# Tuning a minibinder against a Bacteroidales cytidylate kinase

The starting design is an 82-residue minibinder that lays its third and fourth strands, along with nearby loops, against helices and loops of a Bacteroidales cytidylate kinase. All structures and binding outcomes here are a model's predictions, not measurements.

Target sequence: MNGQNTIINIGRQFGSGGKLIALKISETLGVPVYDNELISKAADESGFSKELFERSDEKRSIFNISSFFGTGRFGGAQNYVGDNELFKIQSEVIRNIAAKGPAIFVGRCSNYILRDSKCLDVFVCAPLEDRVKRVSERLGISPEEARTRIGRQDRTRETYYNFFTFGNWGAASDYDLCIDSSILGIDGTADFIIDFGRKAGLI

Starting binder: MKFRVTPEVYKKTKEGLVKVTGFHVYQAEDKEKGELRVLIMSLDDELIAKVAVPIKDIVAGPVTRYKTDDYYDVRMIIEKIN

Computed backbone of the complex, before any changes:
Amino acid sequence: MNGQNTIINIGRQFGSGGKLIALKISETLGVPVYDNELISKAADESGFSKELFERSDEKRSIFNISSFFGTGRFGGAQNYVGDNELFKIQSEVIRNIAAKGPAIFVGRCSNYILRDSKCLDVFVCAPLEDRVKRVSERLGISPEEARTRIGRQDRTRETYYNFFTFGNWGAASDYDLCIDSSILGIDGTADFIIDFGRKAGLI
Amino acid sequence: MKFRVTPEVYKKTKEGLVKVTGFHVYQAEDKEKGELRVLIMSLDDELIAKVAVPIKDIVAGPVTRYKTDDYYDVRMIIEKIN
Repeated sequence: MNGQNTIINIGRQFGSGGKLIALKISETLGVPVYDNELISKAADESGFSKELFERSDEKRSIFNISSFFGTGRFGGAQNYVGDNELFKIQSEVIRNIAAKGPAIFVGRCSNYILRDSKCLDVFVCAPLEDRVKRVSERLGISPEEARTRIGRQDRTRETYYNFFTFGNWGAASDYDLCIDSSILGIDGTADFIIDFGRKAGLI
Repeated sequence: MKFRVTPEVYKKTKEGLVKVTGFHVYQAEDKEKGELRVLIMSLDDELIAKVAVPIKDIVAGPVTRYKTDDYYDVRMIIEKIN
């Protein structure tokens, strides 16, 4: 009944292999991985349910129909969730997953969301040219196109993180471990993270 | 105080503008600057737009903002709802 689940939060530069490292850790420890897509999907479904059930029937019949169709007047784009509610819902999804069992979270500010819990917070980086090579090969694109995508994705991740945390994405002070994946490779980095977590008493 | 953000989003492609039908909208109030900050993200986590709008302007009536870059054209209406 001492239910302190192993929680690992992985932030990462685009192209650093952070997701692959998370999957390797998952395989070794038997702990599931939750990425941005999975959390966003769960939060979208939860947001719709909460929004519909929390409004009065009068407001729901008039306001939901009007807001829903009004926001989509150019062919369907919708704002289904109001002020800060989506982030709040995403945070609840992350907290609920962490409460129910061990988990590895990739992205979504999970280190910030779970900051009051005992977690292993990791940031995975790699030199730009290593990331360019990985992205270029994975996507079948030129190194120049890969460099552009890296810059754009890192900017997106930084913007999201800083928007909610008031921190600095990738800054060493926000993490227990910052590690360059190019030195040991995917498997070696995963093994080191596990060893660090065990020695630190966080796993 | 609550705000509604109603975006219209087009993605720039080689074939022209394509309407985006799904995205996430985030809001945060910057009380020191008196601004509403808005972040629009695609469902696959691409940054679509980021804007800041003085709250006093939204209180005075609906505010329209336009953002364009190499990837997206965005028009949004921001209004106070309570």

In the middle of the interface, binder Y26, A28, R37 and L39 cover an aromatic patch formed by target Y160, F163 and F164. Binder H24 and Q27 sit by the target's D83 to L86 stretch. In a binder loop, D45 and E46 form salt bridges with target R108 and R152, while L47 rests on target T156 and T159.

Every substitution is in the binder. Each mutant is made from, and compared with, the parent, meaning the best design so far.

## The first strand, the central strands and the acidic loop

Changing E to I at position 8 leaves predicted binding essentially unchanged. Neither side chain keeps a steady contact from this first-strand position. The pose shifts and binder Y26 picks up target F87, to no evident benefit, so the starting design stays the parent.

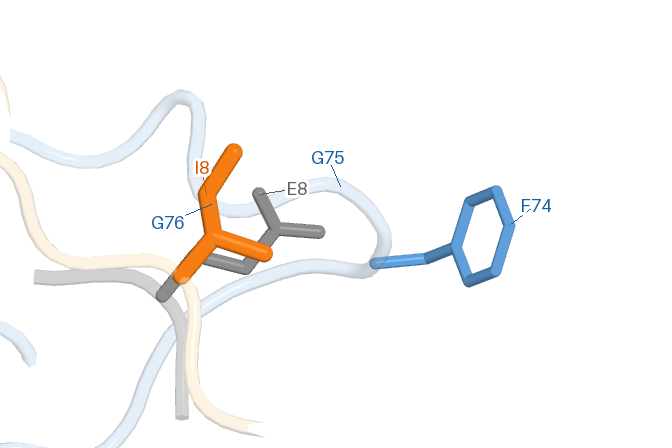
E to I at position 8 near target F74, G75 and G76, with the old side chain gray, the new one orange and the target blue. Dashes in these pictures mark polar contacts in a single prediction; the discussion ignores those that don't recur across predictions.

The next mutant combines Y to A at position 26, A to P at 28, D to E at 45 and L to F at 47. Predicted affinity is much lower, and no reliable pose emerges. Alanine removes a ring that lay against target L86, Y160 and F164 and hydrogen-bonded to Q90, while proline tends to disrupt strands. Either could hurt, as could the loop substitutions.

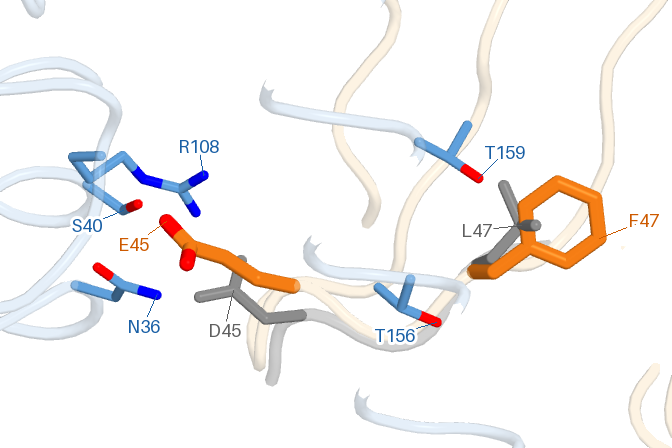
D to E at 45 and L to F at 47, overlaid on the parent's pose near target N36, R108, T156 and T159.

Together, E to T at position 8, R to I at 37, L to H at 47 and R to V at 75 are predicted to destabilize the complex greatly. The mutant cannot be placed with confidence. Of the replaced residues, only R37 and L47 hold steady contacts, so lost packing on target F163, T156 and T159 is a reasonable suspect.

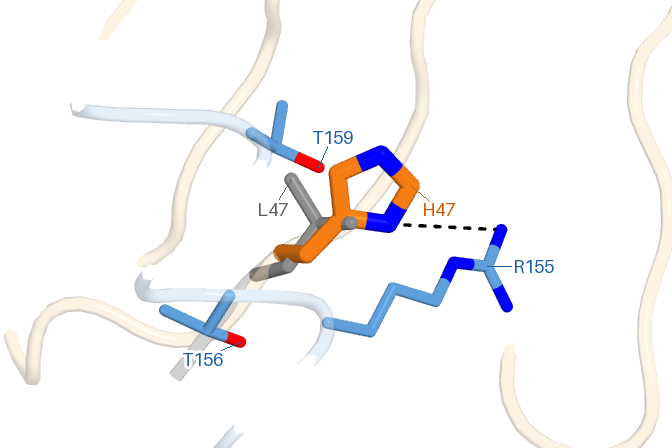
L to H at position 47, beside target R155, T156 and T159.

With F to I at position 3, V to P at 5, Y to Q at 26 and Q to V at 27, predicted binding is reduced. The pose is uncertain, but glutamine cannot offer the target's aromatic patch the broad face that tyrosine does, and proline may distort the first strand.

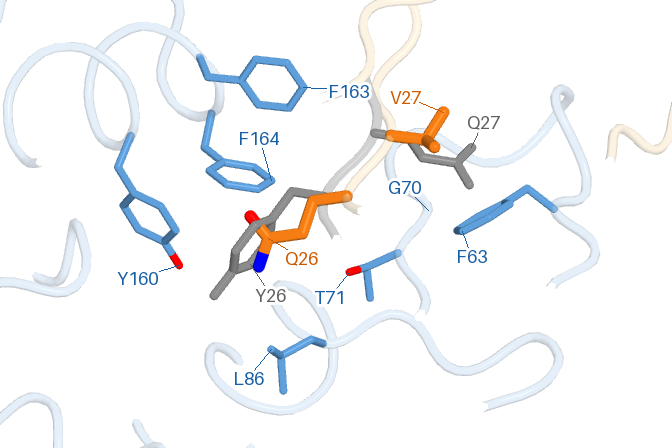
Y to Q at 26 and Q to V at 27, with target F63, L86, Y160, F163 and F164.

For T to V at position 6, F to T at 23, D to E at 45 and Y to R at 72, the predicted effect is negative. There is no dependable pose to inspect. Among these residues, only D45 is firmly engaged in the parent, bonding to target N36 and R108. Glutamate keeps the charge, but its extra length may fit less well.

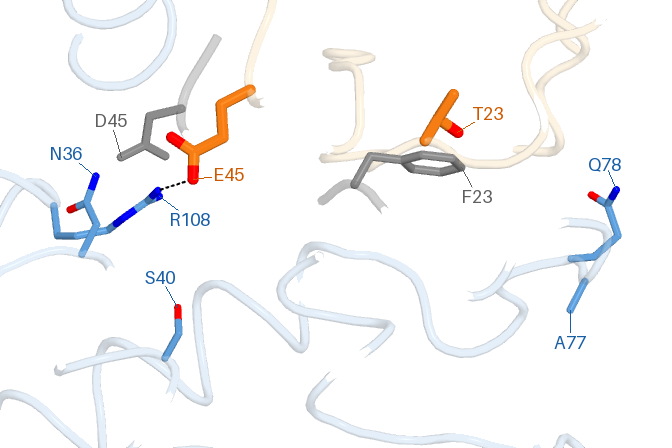
D to E at 45 and F to T at 23, with target N36, A77, Q78 and R108.

Combining P to Y at position 7, E to T at 8, Q to N at 27 and R to A at 37 gives far lower predicted affinity. The binding geometry is unresolved. Alanine cannot reach across target F163 as arginine does, and shortening binder Q27 may cost its contact with target D83, though neither is tested alone.

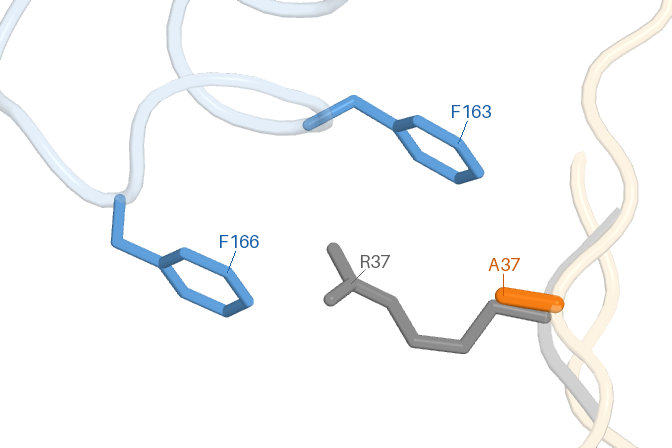
R to A at position 37, overlaid on the parent's pose beside target F163 and F166.

## Around target F163 and F166

On its own, A to N at position 28 greatly improves predicted binding. Alanine simply rests against target F163. Asparagine keeps that contact, hydrogen-bonds to the F163 backbone and reaches target F166. An amide plausibly suits this spot because it can satisfy a backbone group while lying against rings.

The pose adjusts, bringing binder D30 onto target F166, while binder M41's packing and L47's backbone hydrogen bond to target T156 are lost. This mutant becomes the parent.

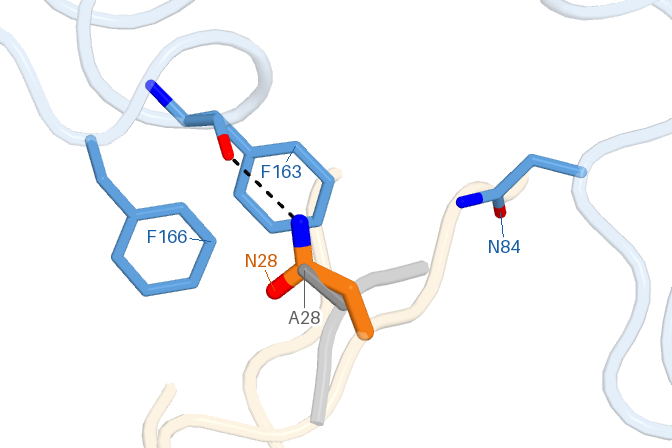
A to N at position 28, with target N84, F163 and F166.

Predicted affinity is lower after changing D to Q at position 30. The aspartate lies against target F166, whereas glutamine finds no lasting partner, and binder N28 also loses F166 as the pose moves. This suggests that covering F166 matters, and D30 stays.

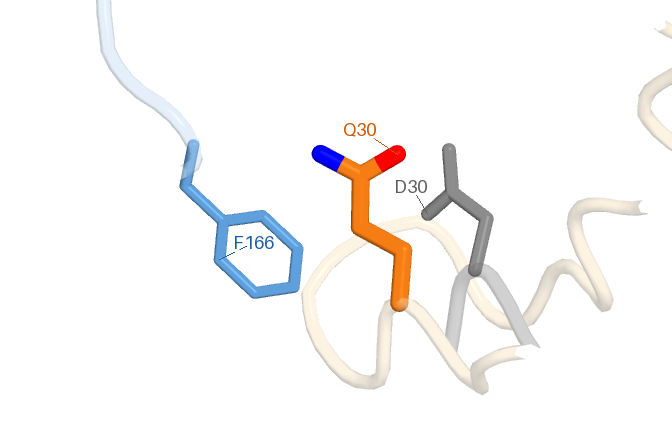
D to Q at position 30, near target F166.

A mutant with F to D at position 23, Q to V at 27, R to Q at 37 and L to K at 43 shows reduced predicted binding. In the parent, R37 now hydrogen-bonds to the target F163 backbone and lies across F163 and F166. Glutamine only grazes F163, which may explain the decline. Binder V27 keeps the backbone bond to target N84, and binder V27 and K2 gain contacts with target F63 and I62, evidently without compensating.

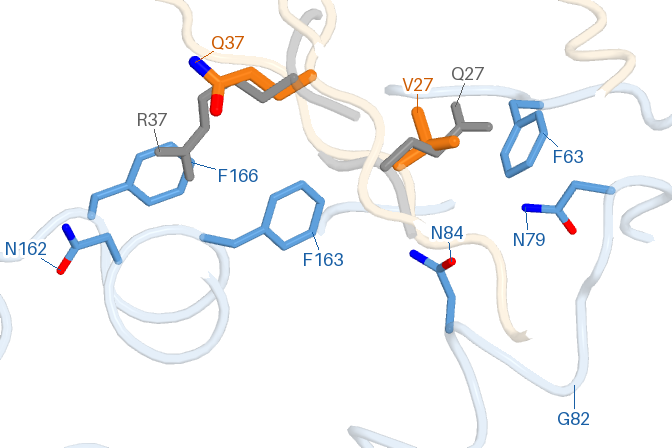
Q to V at 27 and R to Q at 37, with target F63, N84, F163 and F166.

## The second strand and the aromatic patch

Replacing a second-strand residue, K to L at position 19, has a roughly neutral predicted effect. Neither residue holds onto the target. Binder L47 regains its backbone bond to target T156 in a shifted pose, but the substitution is not kept.

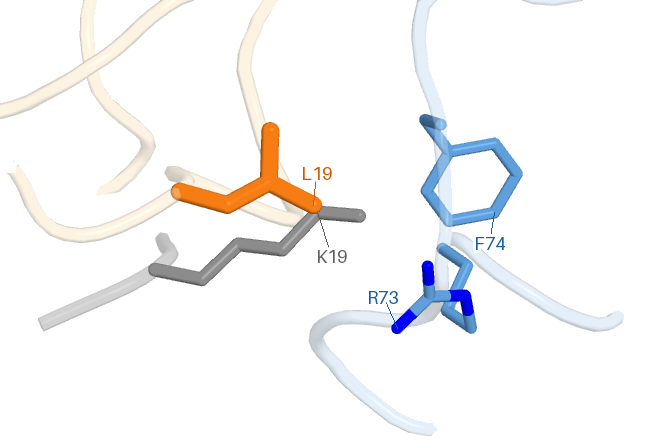
K to L at position 19, near target R73 and F74.

Next come E to D at position 8, N to E at 28, D to L at 45 and E to D at 46, and predicted binding is sharply reduced. With no trustworthy pose, the explanation rests on the parent's contacts. Leucine cannot form the salt bridge to target R108, the shorter acid may struggle to reach target R152, and glutamate's side chain cannot donate a hydrogen bond to the target F163 backbone.

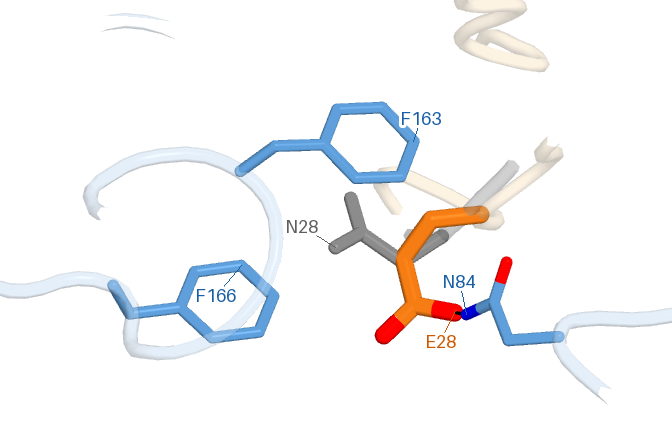
N to E at position 28, with target N84, F163 and F166.

The predicted effect of R to W at position 4, N to Y at 28, L to H at 47 and I to M at 81 is strongly negative. No convincing placement is found. Binder R4 and I81 are marginal contacts in the parent, so likelier causes are a bulky tyrosine crowding target F163 and a polar histidine replacing leucine against target T156 and T159.

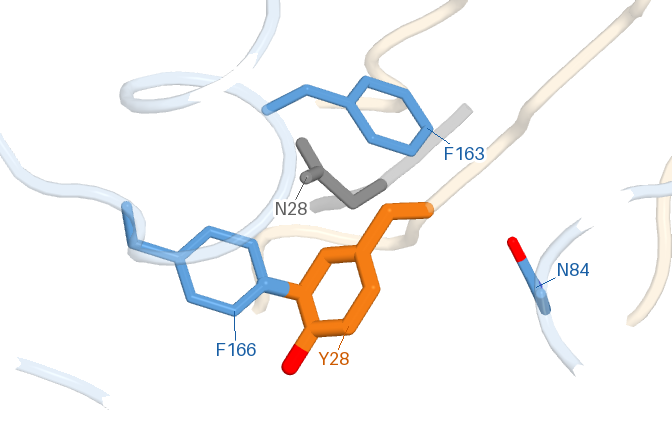
N to Y at position 28, with target N84, F163 and F166.

Making K to E at position 11, K to L at 19, E to I at 29 and K to Y at 50 is predicted to stabilize the complex substantially. On the fifth strand, Y50 keeps lysine's contact with target T159 and adds F163. Binder L19 now meets target G75, and L47 recovers its backbone bond to target T156. Position 11 stays free of the target, and 29 still only brushes target F166.

An extra ring against the aromatic patch is an attractive explanation, especially as L19 alone was neutral, but Y50 is not isolated. All four substitutions carry forward into the new parent.

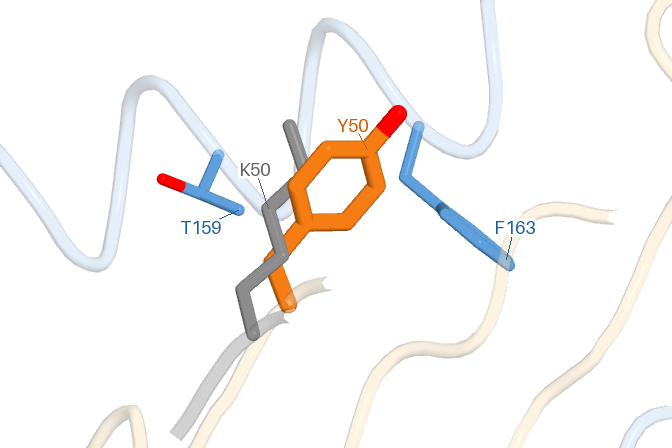
K to Y at position 50, with target T159 and F163.

## From target D83 across the central strands

With T to W at position 21, H to L at 24, V to N at 25 and L to V at 39, predicted affinity is much lower. Tryptophan settles on target F74, but the hydrogen bonds from binder H24 and the V25 backbone to target D83 disappear. The shorter V39 retains target F163 and loses Y160. Binder Y26 also leaves target D83, and Y50 leaves F163, while M41 regains target T156. The added packing apparently cannot replace these central contacts.

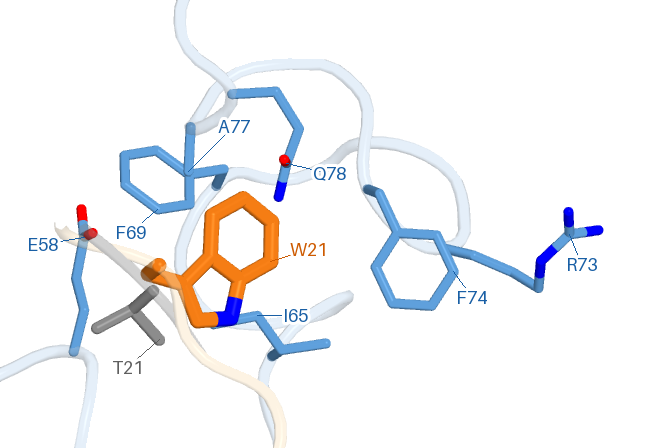
T to W at position 21, with the parent overlaid on the new pose near target I65, F69, R73 and F74.

Predicted binding is greatly reduced by R to I at position 4, V to H at 5, H to K at 24 and Y to I at 26. Binder K24 trades histidine's contacts with target D83 and L86 for the backbone of target S67 and F68. Binder I26 still touches target F163 and F164, but not D83. Binder V25 loses a bond to D83 and L39 loses target Y160, again suggesting that these sites matter. The first-strand substitutions remove only faint contacts.

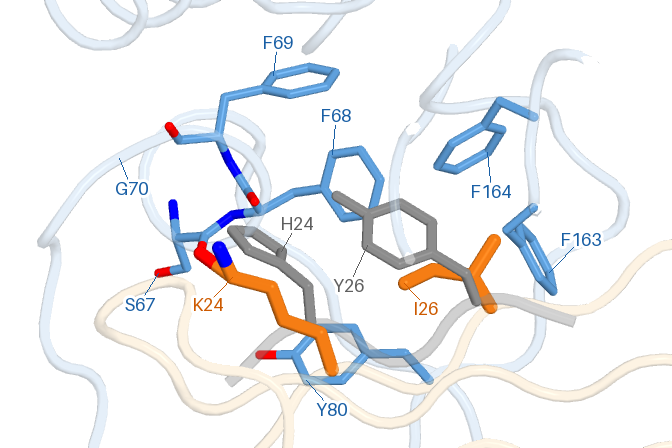
Y to I at 26 and H to K at 24, with target S67, F68, F163 and F164.

After L to K at position 19, N to K at 28, R to H at 37 and R to K at 75, predicted affinity is about the same. Binder K28 lies along target F163 and F166 and hydrogen-bonds to the F163 and F164 backbone, so it seems to fill asparagine's role as a donor. That may offset H37 keeping only its packing on target F163, and K19 leaving target G75. Binder position 75 remains uninvolved, and the parent is retained.

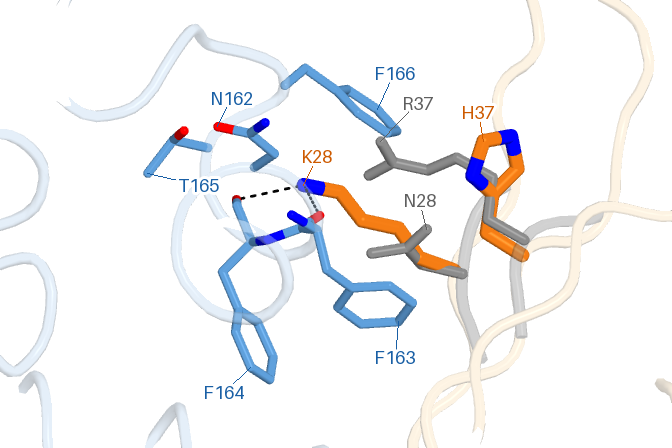
N to K at 28 and R to H at 37, with target F163, F164 and F166.

## The loops facing target R152 to T159

The combination of F to I at position 23, I to Y at 29, L to E at 47 and Y to F at 71 has a strongly negative predicted effect. Local contacts do not readily explain it: binder E47 keeps target T156 and T159, adding a salt bridge to R155 and a hydrogen bond to T159, and binder positions 29 and 71 behave as before. The cost may lie in partly burying a charge, in binder position 23 leaving target G75, or in binder L39 slipping off target Y160.

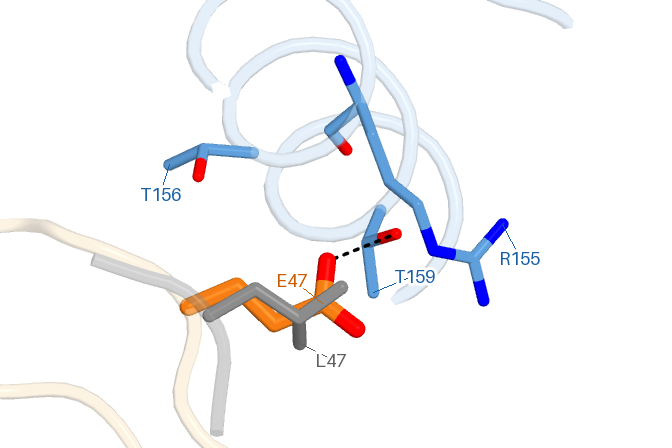
L to E at position 47, with target R155, T156 and T159.

## The interface as a whole

The best design carries A to N at position 28, K to E at 11, K to L at 19, E to I at 29 and K to Y at 50. Its predicted affinity is far higher than the starting design's, and its interface is modelled with confidence.

Final binder: MKFRVTPEVYEKTKEGLVLVTGFHVYQNIDKEKGELRVLIMSLDDELIAYVAVPIKDIVAGPVTRYKTDDYYDVRMIIEKIN

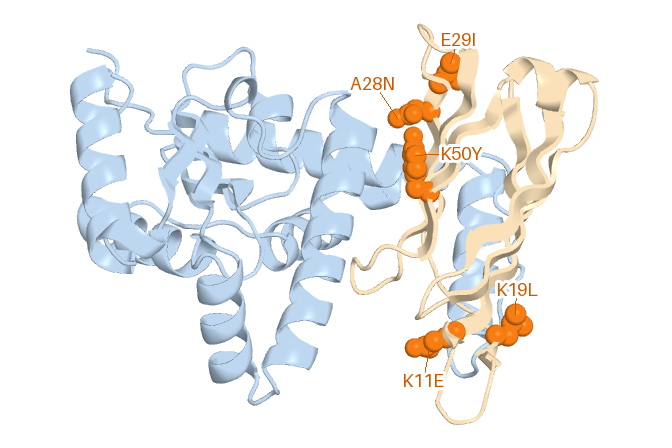
The final complex, with the target pale blue, the binder pale orange and side chains that differ from the start as orange spheres.

The predictions favor thorough coverage of target Y160, F163, F164 and F166. The clearest lesson is at binder position 28, where a hydrogen-bond donor that also lies against the rings appears to suit: asparagine, or lysine in one combination. D30 is preferred over glutamine. On the less direct evidence of combined substitutions, they also favor tyrosines at 26 and 50, leucine at 39, and arginine or possibly histidine at 37.

On the flanks, the favored binder keeps H24 and the V25 backbone bonded to target D83, L19 and F23 against target G75, D45 and E46 paired with target R108 and R152, and leucine at 47 against target T156 and T159. Mutants that put proline in a strand, shrink Y26, or replace D45 or L47 all fare worse, though always alongside other substitutions. The predictions also argue against giving up target D83 or Y160 for new contacts at the edge.